# Sequence changes in a minibinder against a MerR-family regulator

The target is a MerR-family transcriptional regulator from Actinomycetes.

Target sequence, possibly a single domain: MSEEQIIACALGGDEQADRTEQWRRLLTTAIRSEPVREGIRFVLPVEMSGQIATLAVAEQRCCPFFDFTLRLADGRLAFEVRAPAQAATLVADLFGT

Starting binder sequence: SDEEALKRLREAYDAKVEEARRLAREAGGGEEEARKILVVDGEYRRILWRRIVLEEKLERERN

Predicted complex (target, then binder):
Amino acid sequence: MSEEQIIACALGGDEQADRTEQWRRLLTTAIRSEPVREGIRFVLPVEMSGQIATLAVAEQRCCPFFDFTLRLADGRLAFEVRAPAQAATLVADLFGT
Amino acid sequence: SDEEALKRLREAYDAKVEEARRLAREAGGGEEEARKILVVDGEYRRILWRRIVLEEKLERERN
Repeated sequence: MSEEQIIACALGGDEQADRTEQWRRLLTTAIRSEPVREGIRFVLPVEMSGQIATLAVAEQRCCPFFDFTLRLADGRLAFEVRAPAQAATLVADLFGT
Repeated sequence: SDEEALKRLREAYDAKVEEARRLAREAGGGEEEARKILVVDGEYRRILWRRIVLEEKLERERN
């Protein structure tokens, strides 16, 4: 566990609230969403990929147990987030619509 | 011991959930409001992360 990861997680609720709202803003552009094993899958316009990747990197620093997958194909982004069962509630609350 | 530490982490996790529920009720809300409190609570996330790490460690050591 790196010092930078600890510091990022400890910097307070304002930063986490901002990122949570950013997720909601971006994920409302999803064309569809569906449950998958241990997570949720979104299909978004491919133009959203940069912003999604930036947030995913930031989120993983605070929650290293998130597994993010981005697949760009056919003008679409397939974005998946998965986590261990202990974090299922957090996945639903953070990424659920 | 790791088992004792895990017990404390599970208790701390439950306490964060109950605190969020209490705060939500004081603001006139319910479970959805409590979840919004937890989602942005850094200590809740740290407790959850530490719990996951220790659960995985103890599972590996039970061979």

All structures and mutation effects described here come from computational prediction rather than measurement.

## The contact face of helices 2 and 3

Trial 1, V39T+V40I+R45E+R46N, comes out far behind the starting design in the prediction. Originally, binder V39 and V40 on helix 2 rest against target T20, D93 and A17. On helix 3, R45 forms a salt bridge with target E59, and R46 hydrogen-bonds to the backbone of target C9. The variant has no reliable placement. Glutamate at position 45 may repel E59, although its effect cannot be separated from the others.

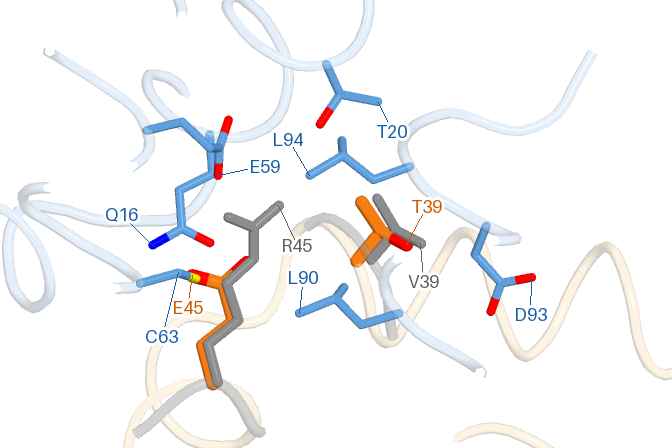
R45E and V39T are laid onto the earlier pose near target Q16, T20, E59 and D93, with old side chains gray, new ones orange and target residues blue. Throughout, dashed lines are the polar contacts of just the one model drawn; some don't hold up in repeat predictions, and the text doesn't count them.

In trial 2, Y44K on helix 3 also falls far behind. The tyrosine has no consistent target contact, so contacts do not explain why the binding arrangement becomes uncertain with lysine.

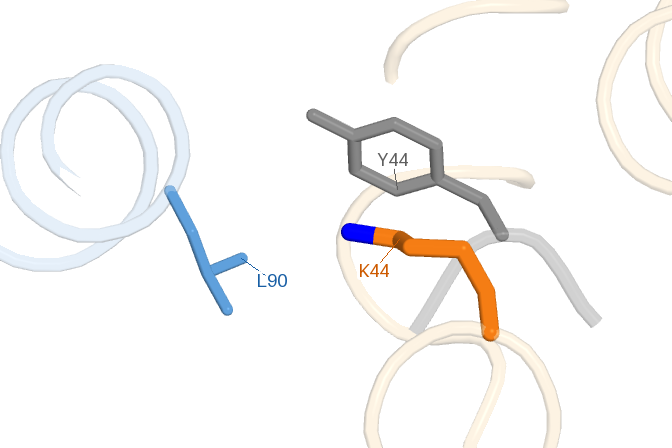
Y44K is shown with target L90.

Trial 3 combines R35N+V40T+L48I+I52M and trails by a wide margin. In the starting design, R35 on helix 2 pairs with target D93, while L48 and I52 on helix 3 both meet target F65 and Q86. The variant cannot be positioned with confidence. Losing the charge at 35 or placing a hydroxyl beside target A17 could contribute, but no mutation is isolated.

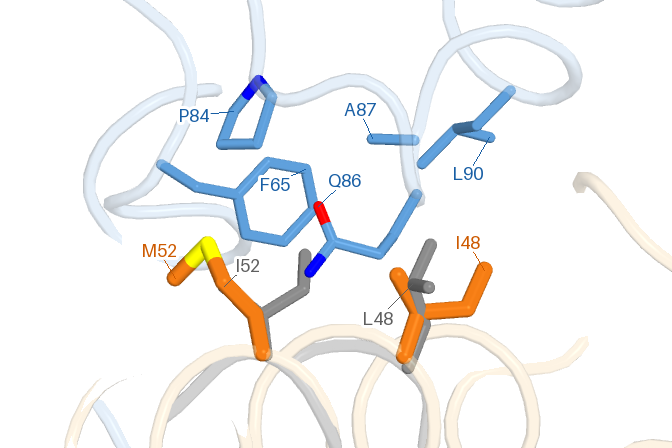
I52M and L48I are overlaid on the earlier pose beside target F65, Q86, A87 and L90.

With V39L+V40E+R45K+R51K, trial 4 lands far behind, leaving the starting sequence as the working design. Its new contacts are unresolved. The lysines preserve charge but lack the broad guanidinium groups of the arginines that meet target E59 and Q16 (R45) and Q86 (R51). V40E also brings a charge toward the nonpolar target A17, another possible cost.

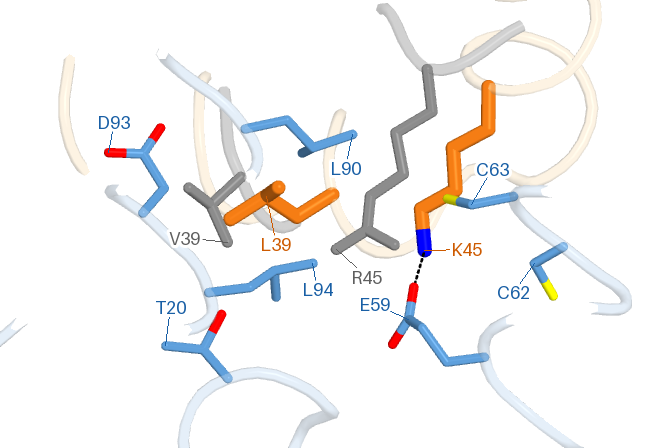
R45K and V39L appear with target T20, E59, C63 and D93.

## Helix 3 and the surface around target F65 and L90

Trial 5 makes L48I alone, which comes out far ahead in the prediction and becomes the working design. Leucine contacts target F65, Q86, A87 and L90, whereas isoleucine keeps A87 and L90. Elsewhere, binder R45 trades target C63 for L90, R50 reaches target I6, E55 settles against target Q86, and R46 loses its hydrogen bond to target C9. Isoleucine is similarly hydrophobic but branches closer to the backbone, which may seat the helix more favorably. Its presence in trial 3 shows how a combination can conceal a useful mutation.

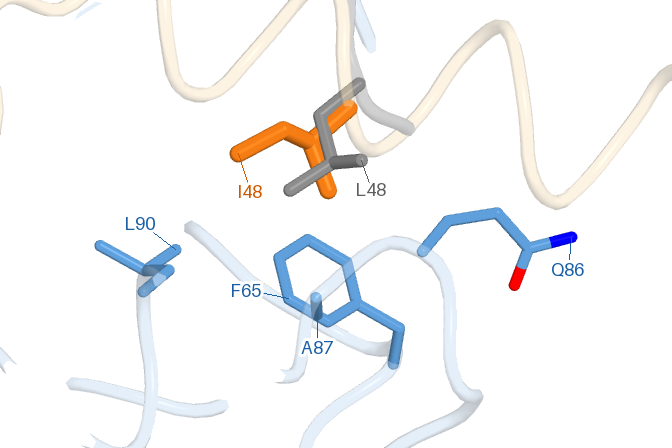
L48I is shown among target F65, Q86, A87 and L90.

Trial 6, R10Y+V40P+I48L+R51M, comes out behind the new working design. The restored leucine contacts only target L90, M51 merely grazes target Q86 where arginine lies against it, and binder R50 leaves target I6. Position 40 exchanges target T20 for Q16 while keeping A17, and position 10 on helix 1 makes no lasting contact in either form. The decline is consistent with undoing L48I, though the other mutations may share in it.

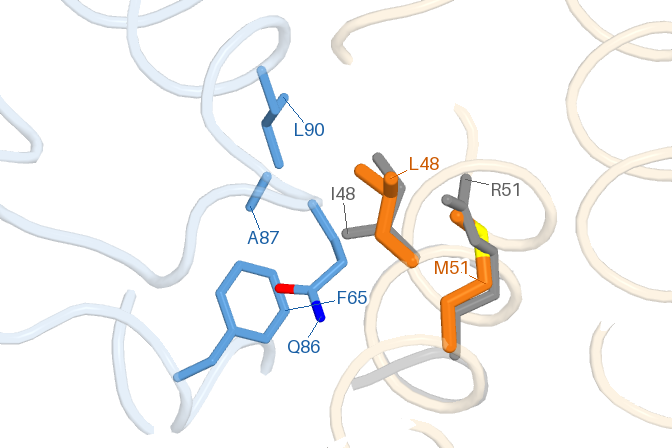
I48L and R51M are drawn with target F65, Q86, A87 and L90.

I48K puts trial 7 far behind. Isoleucine sits against the nonpolar target residues A87 and L90, and the lysine variant yields no dependable complex. The likely reason is the cost of burying a charge on this hydrophobic patch.

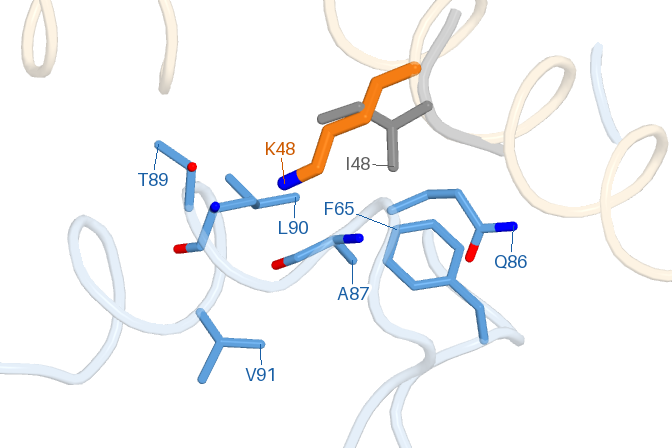
I48K is superimposed on the earlier pose near target F65, A87 and L90.

Trial 8 introduces Y44L+I48M+R51Y+I52S and drops far behind in the prediction. In the working design, Y44 skims target T89 and L90, while I48, R51 and I52 together cover target F65, P84, Q86, A87 and L90. Where the variant sits is unclear. A small, polar serine probably covers F65 and P84 poorly, but the simultaneous changes prevent assigning a cause.

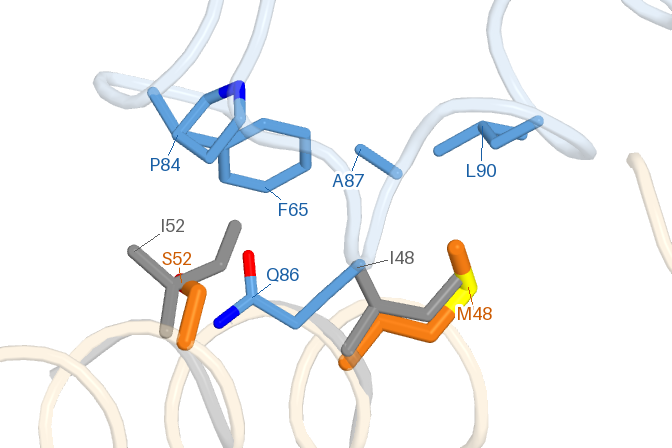
I48M and I52S are mapped onto the earlier pose with target F65, P84, Q86 and L90.

For R8E+V40A+W49F+I52K, trial 9, the prediction is again far behind. Binder W49 spans target M1, Q5, I6, C9, P64 and F65, whereas R8 on helix 1 has no regular target partner. No trustworthy arrangement emerges. Smaller side chains at 40 and 49 may leave gaps, and K52 would put a charge beside target F65.

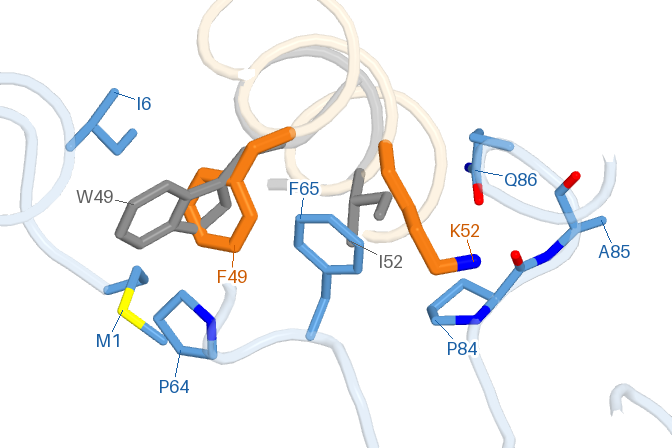
W49F and I52K are placed on the earlier pose beside target M1, I6, P64, F65 and P84.

## The flanks at target D93 and the N-terminus

Trial 10, R35K, comes out ahead and joins L48I in the working design. Arginine both lies against target D93 and forms a salt bridge with it; lysine keeps the contact without the modelled bridge. A positive charge thus remains near the aspartate, but the contacts do not account for the gain.

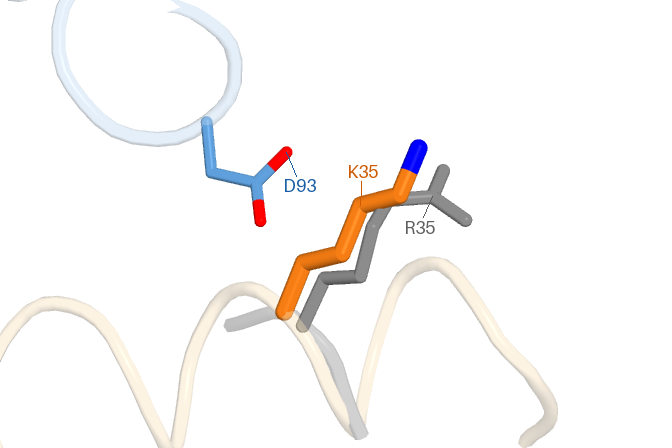
R35K is shown next to target D93.

In trial 11, Y44F+R46A+R50Q+I52V falls far behind this working design. Beforehand, binder R46 and R50 both lean on target I6, with R46 also reaching A10. Shortening them and I52 could thin the packing along helix 3, while Y44F removes a hydroxyl. The variant's geometry is too uncertain to distinguish these possibilities.

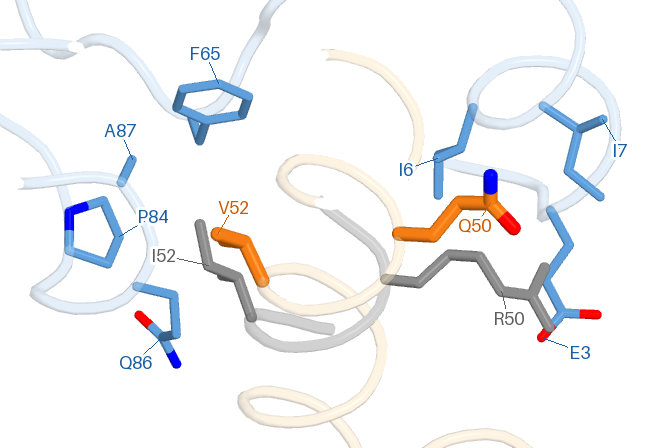
I52V and R50Q appear with target I6, F65, P84 and Q86.

Trial 12 applies Y13F+K35Q+R45V+I52S and finishes a long way behind. Binder R45 hydrogen-bonds to target Q16 and T20 and pairs with E59, despite the nearby positive charge of target R19. Valine can supply none of these polar interactions. That is a plausible reason for the poorly defined complex, alongside the lost charge at 35 and reduced bulk at 52. Y13, on helix 1, only brushes target T89.

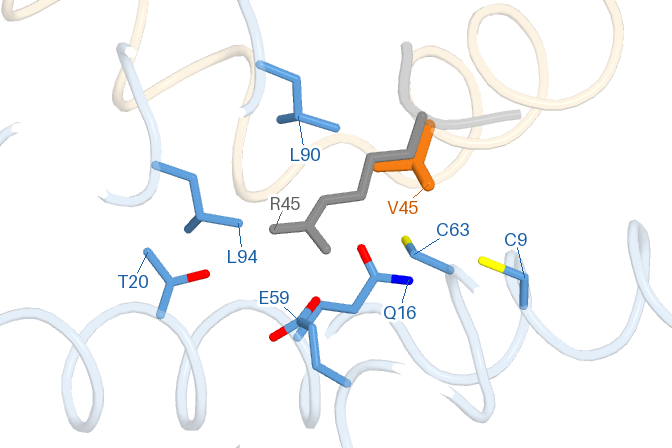
R45V is laid onto the earlier pose among target Q16, T20, E59 and C63.

Y13F+V39A+R50M+I52L leaves trial 13 far behind, without a credible binding arrangement. Binder V39 contacts target L90, D93 and L94, a space that alanine would probably underfill. The side chains facing target I6 (position 50) and F65 (position 52) change too, so the cause remains open.

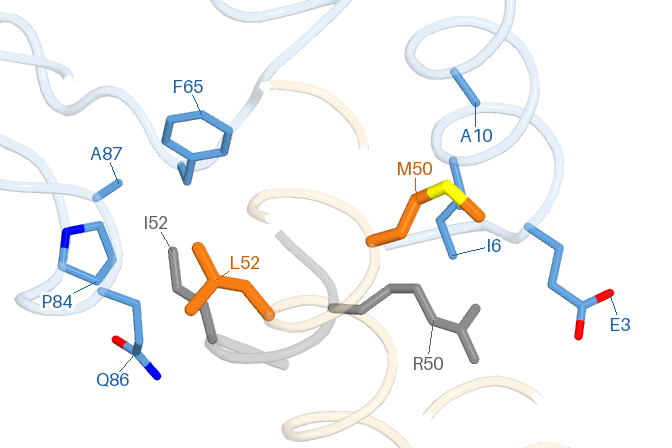
I52L and R50M are drawn near target I6, F65, P84 and Q86.

Trial 14, V39I+R46L+W49Q+E55T, moves ahead in the prediction, and all four mutations enter the working design. The larger I39 retains target L90, D93 and L94 and adds T20. Q49 gives up tryptophan's contacts with target Q5 and C9, keeps M1, I6, P64 and F65, and hydrogen-bonds to the backbone of I7. L46 only grazes target I6 and I7, where arginine rests on I6 and A10. T55 preserves the hydrogen bond to target Q86 with less packing.

Nearby, binder V53 gains target E3, V40 shifts from target T20 to Q16, and R45 loses its hydrogen bond to Q16. Fuller packing at 39 and the new hydrogen bond at 49 are reasonable explanations for the gain, but neither is tested alone.

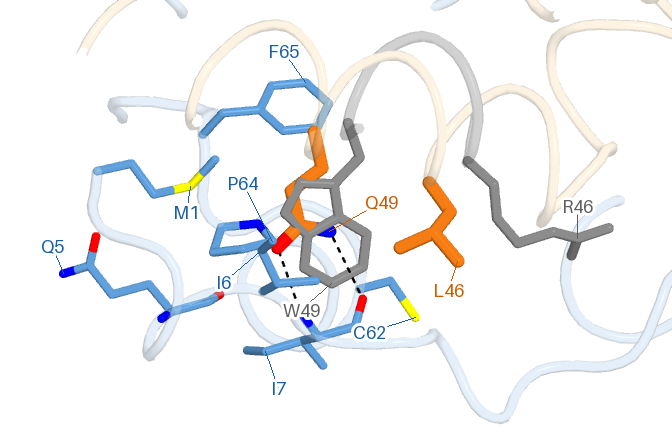
W49Q and R46L are shown with target M1, I6, I7, P64 and F65.

## Side chains near target T89, I6 and D93

Trial 15 makes Y44R and comes out far behind. Tyrosine has only glancing contact with target T89 and L90, and the arginine variant cannot be placed reliably. Such light contact does not explain so large a loss.

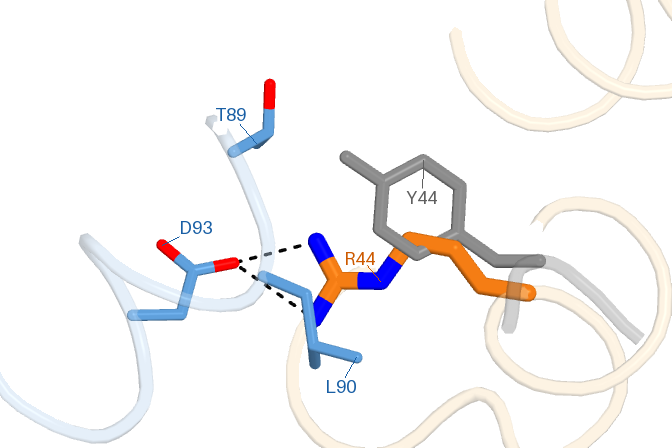
Y44R appears beside target T89, L90 and D93.

R50V, in trial 16, trails far behind as well. Arginine lies against target I6, and with valine the interface is no longer well defined. Valine may be too short to reach I6, and its lower helix propensity could also disturb helix 3.

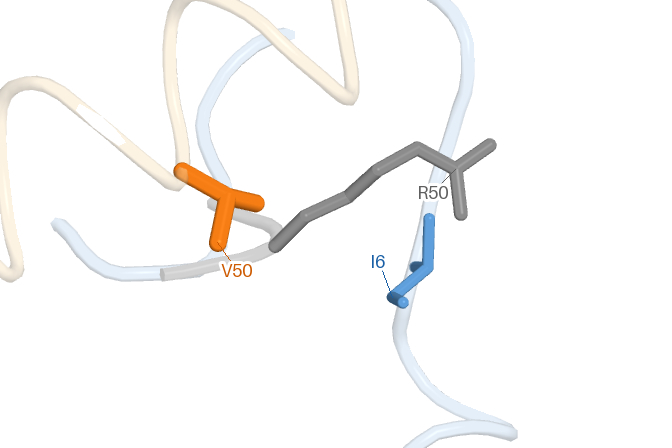
R50V is overlaid on the earlier pose next to target I6.

In trial 17, Y44W comes out far behind in the prediction. The light contact with target T89 and L90 gives way to an uncertain complex, although the residue remains aromatic. Together with the lysine and arginine results, this suggests that tyrosine's particular size and shape matter, perhaps within the binder itself.

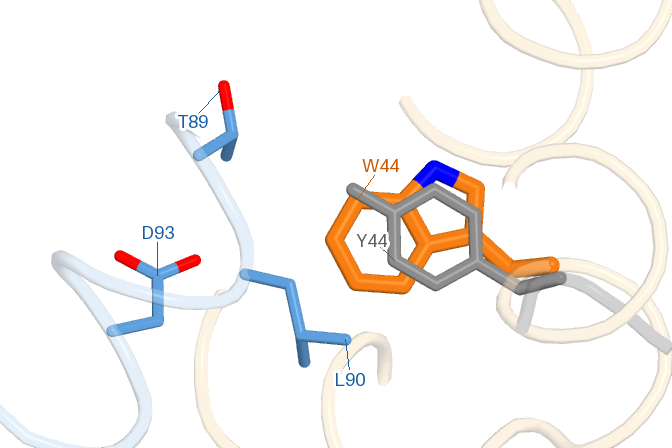
Y44W is drawn with target T89, L90 and D93.

Trial 18, K35F, lands far behind the working design. Lysine rests against target D93, whereas the variant finds no convincing position. A rigid, uncharged ring probably suits this acidic site less well than either lysine or arginine.

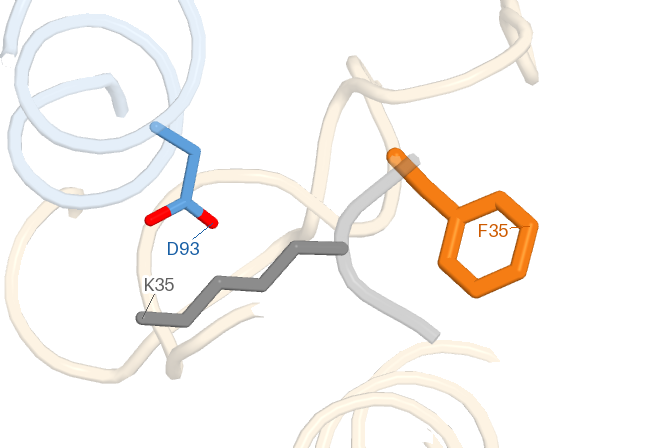
K35F is superimposed on the earlier pose beside target D93.

## The interface as a whole

The best design is that of trial 14, carrying R35K+V39I+R46L+L48I+W49Q+E55T. It comes out far ahead of the starting design, with a confidently predicted interface.

Final binder sequence: SDEEALKRLREAYDAKVEEARRLAREAGGGEEEAKKILIVDGEYRLIIQRRIVLTEKLERERN

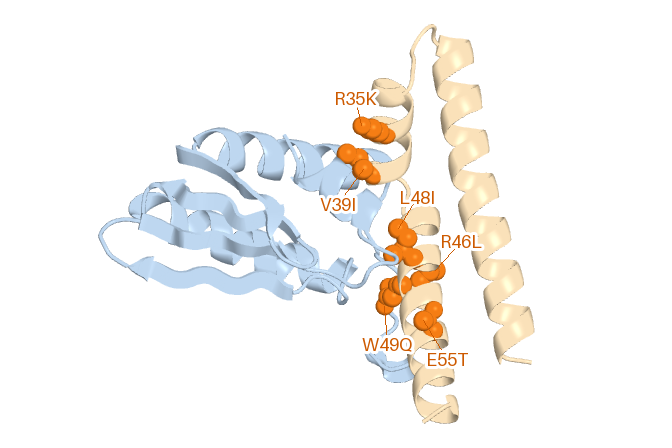
The whole final complex is shown with the target pale blue, the binder pale orange and side chains that differ from the start as orange spheres.

The predictions favor branched hydrophobic side chains at the center of the interface: binder I48 against target F65, A87 and L90, I52 against F65 and P84, and I39 against T20, L90 and L94. The evidence is clearest at 48, where isoleucine alone comes out far ahead of both leucine and lysine.

Around this center, the favored design places K35 by target D93, V40 by target A17, R45 in a salt bridge with target E59, and the long R50 along target I6. Binder Q49, V53 and E56 engage the target's N-terminal segment, while R51 and T55 meet target Q86. Among these, only positions 35 and 50 are supported by single mutations.

The predictions argue against lysine at 48, phenylalanine at 35, valine at 50, and basic residues or tryptophan in place of Y44, despite its scant target contact. Every combination that replaces R45 or I52 also falls far behind, so both are best retained, although their individual contributions remain untested.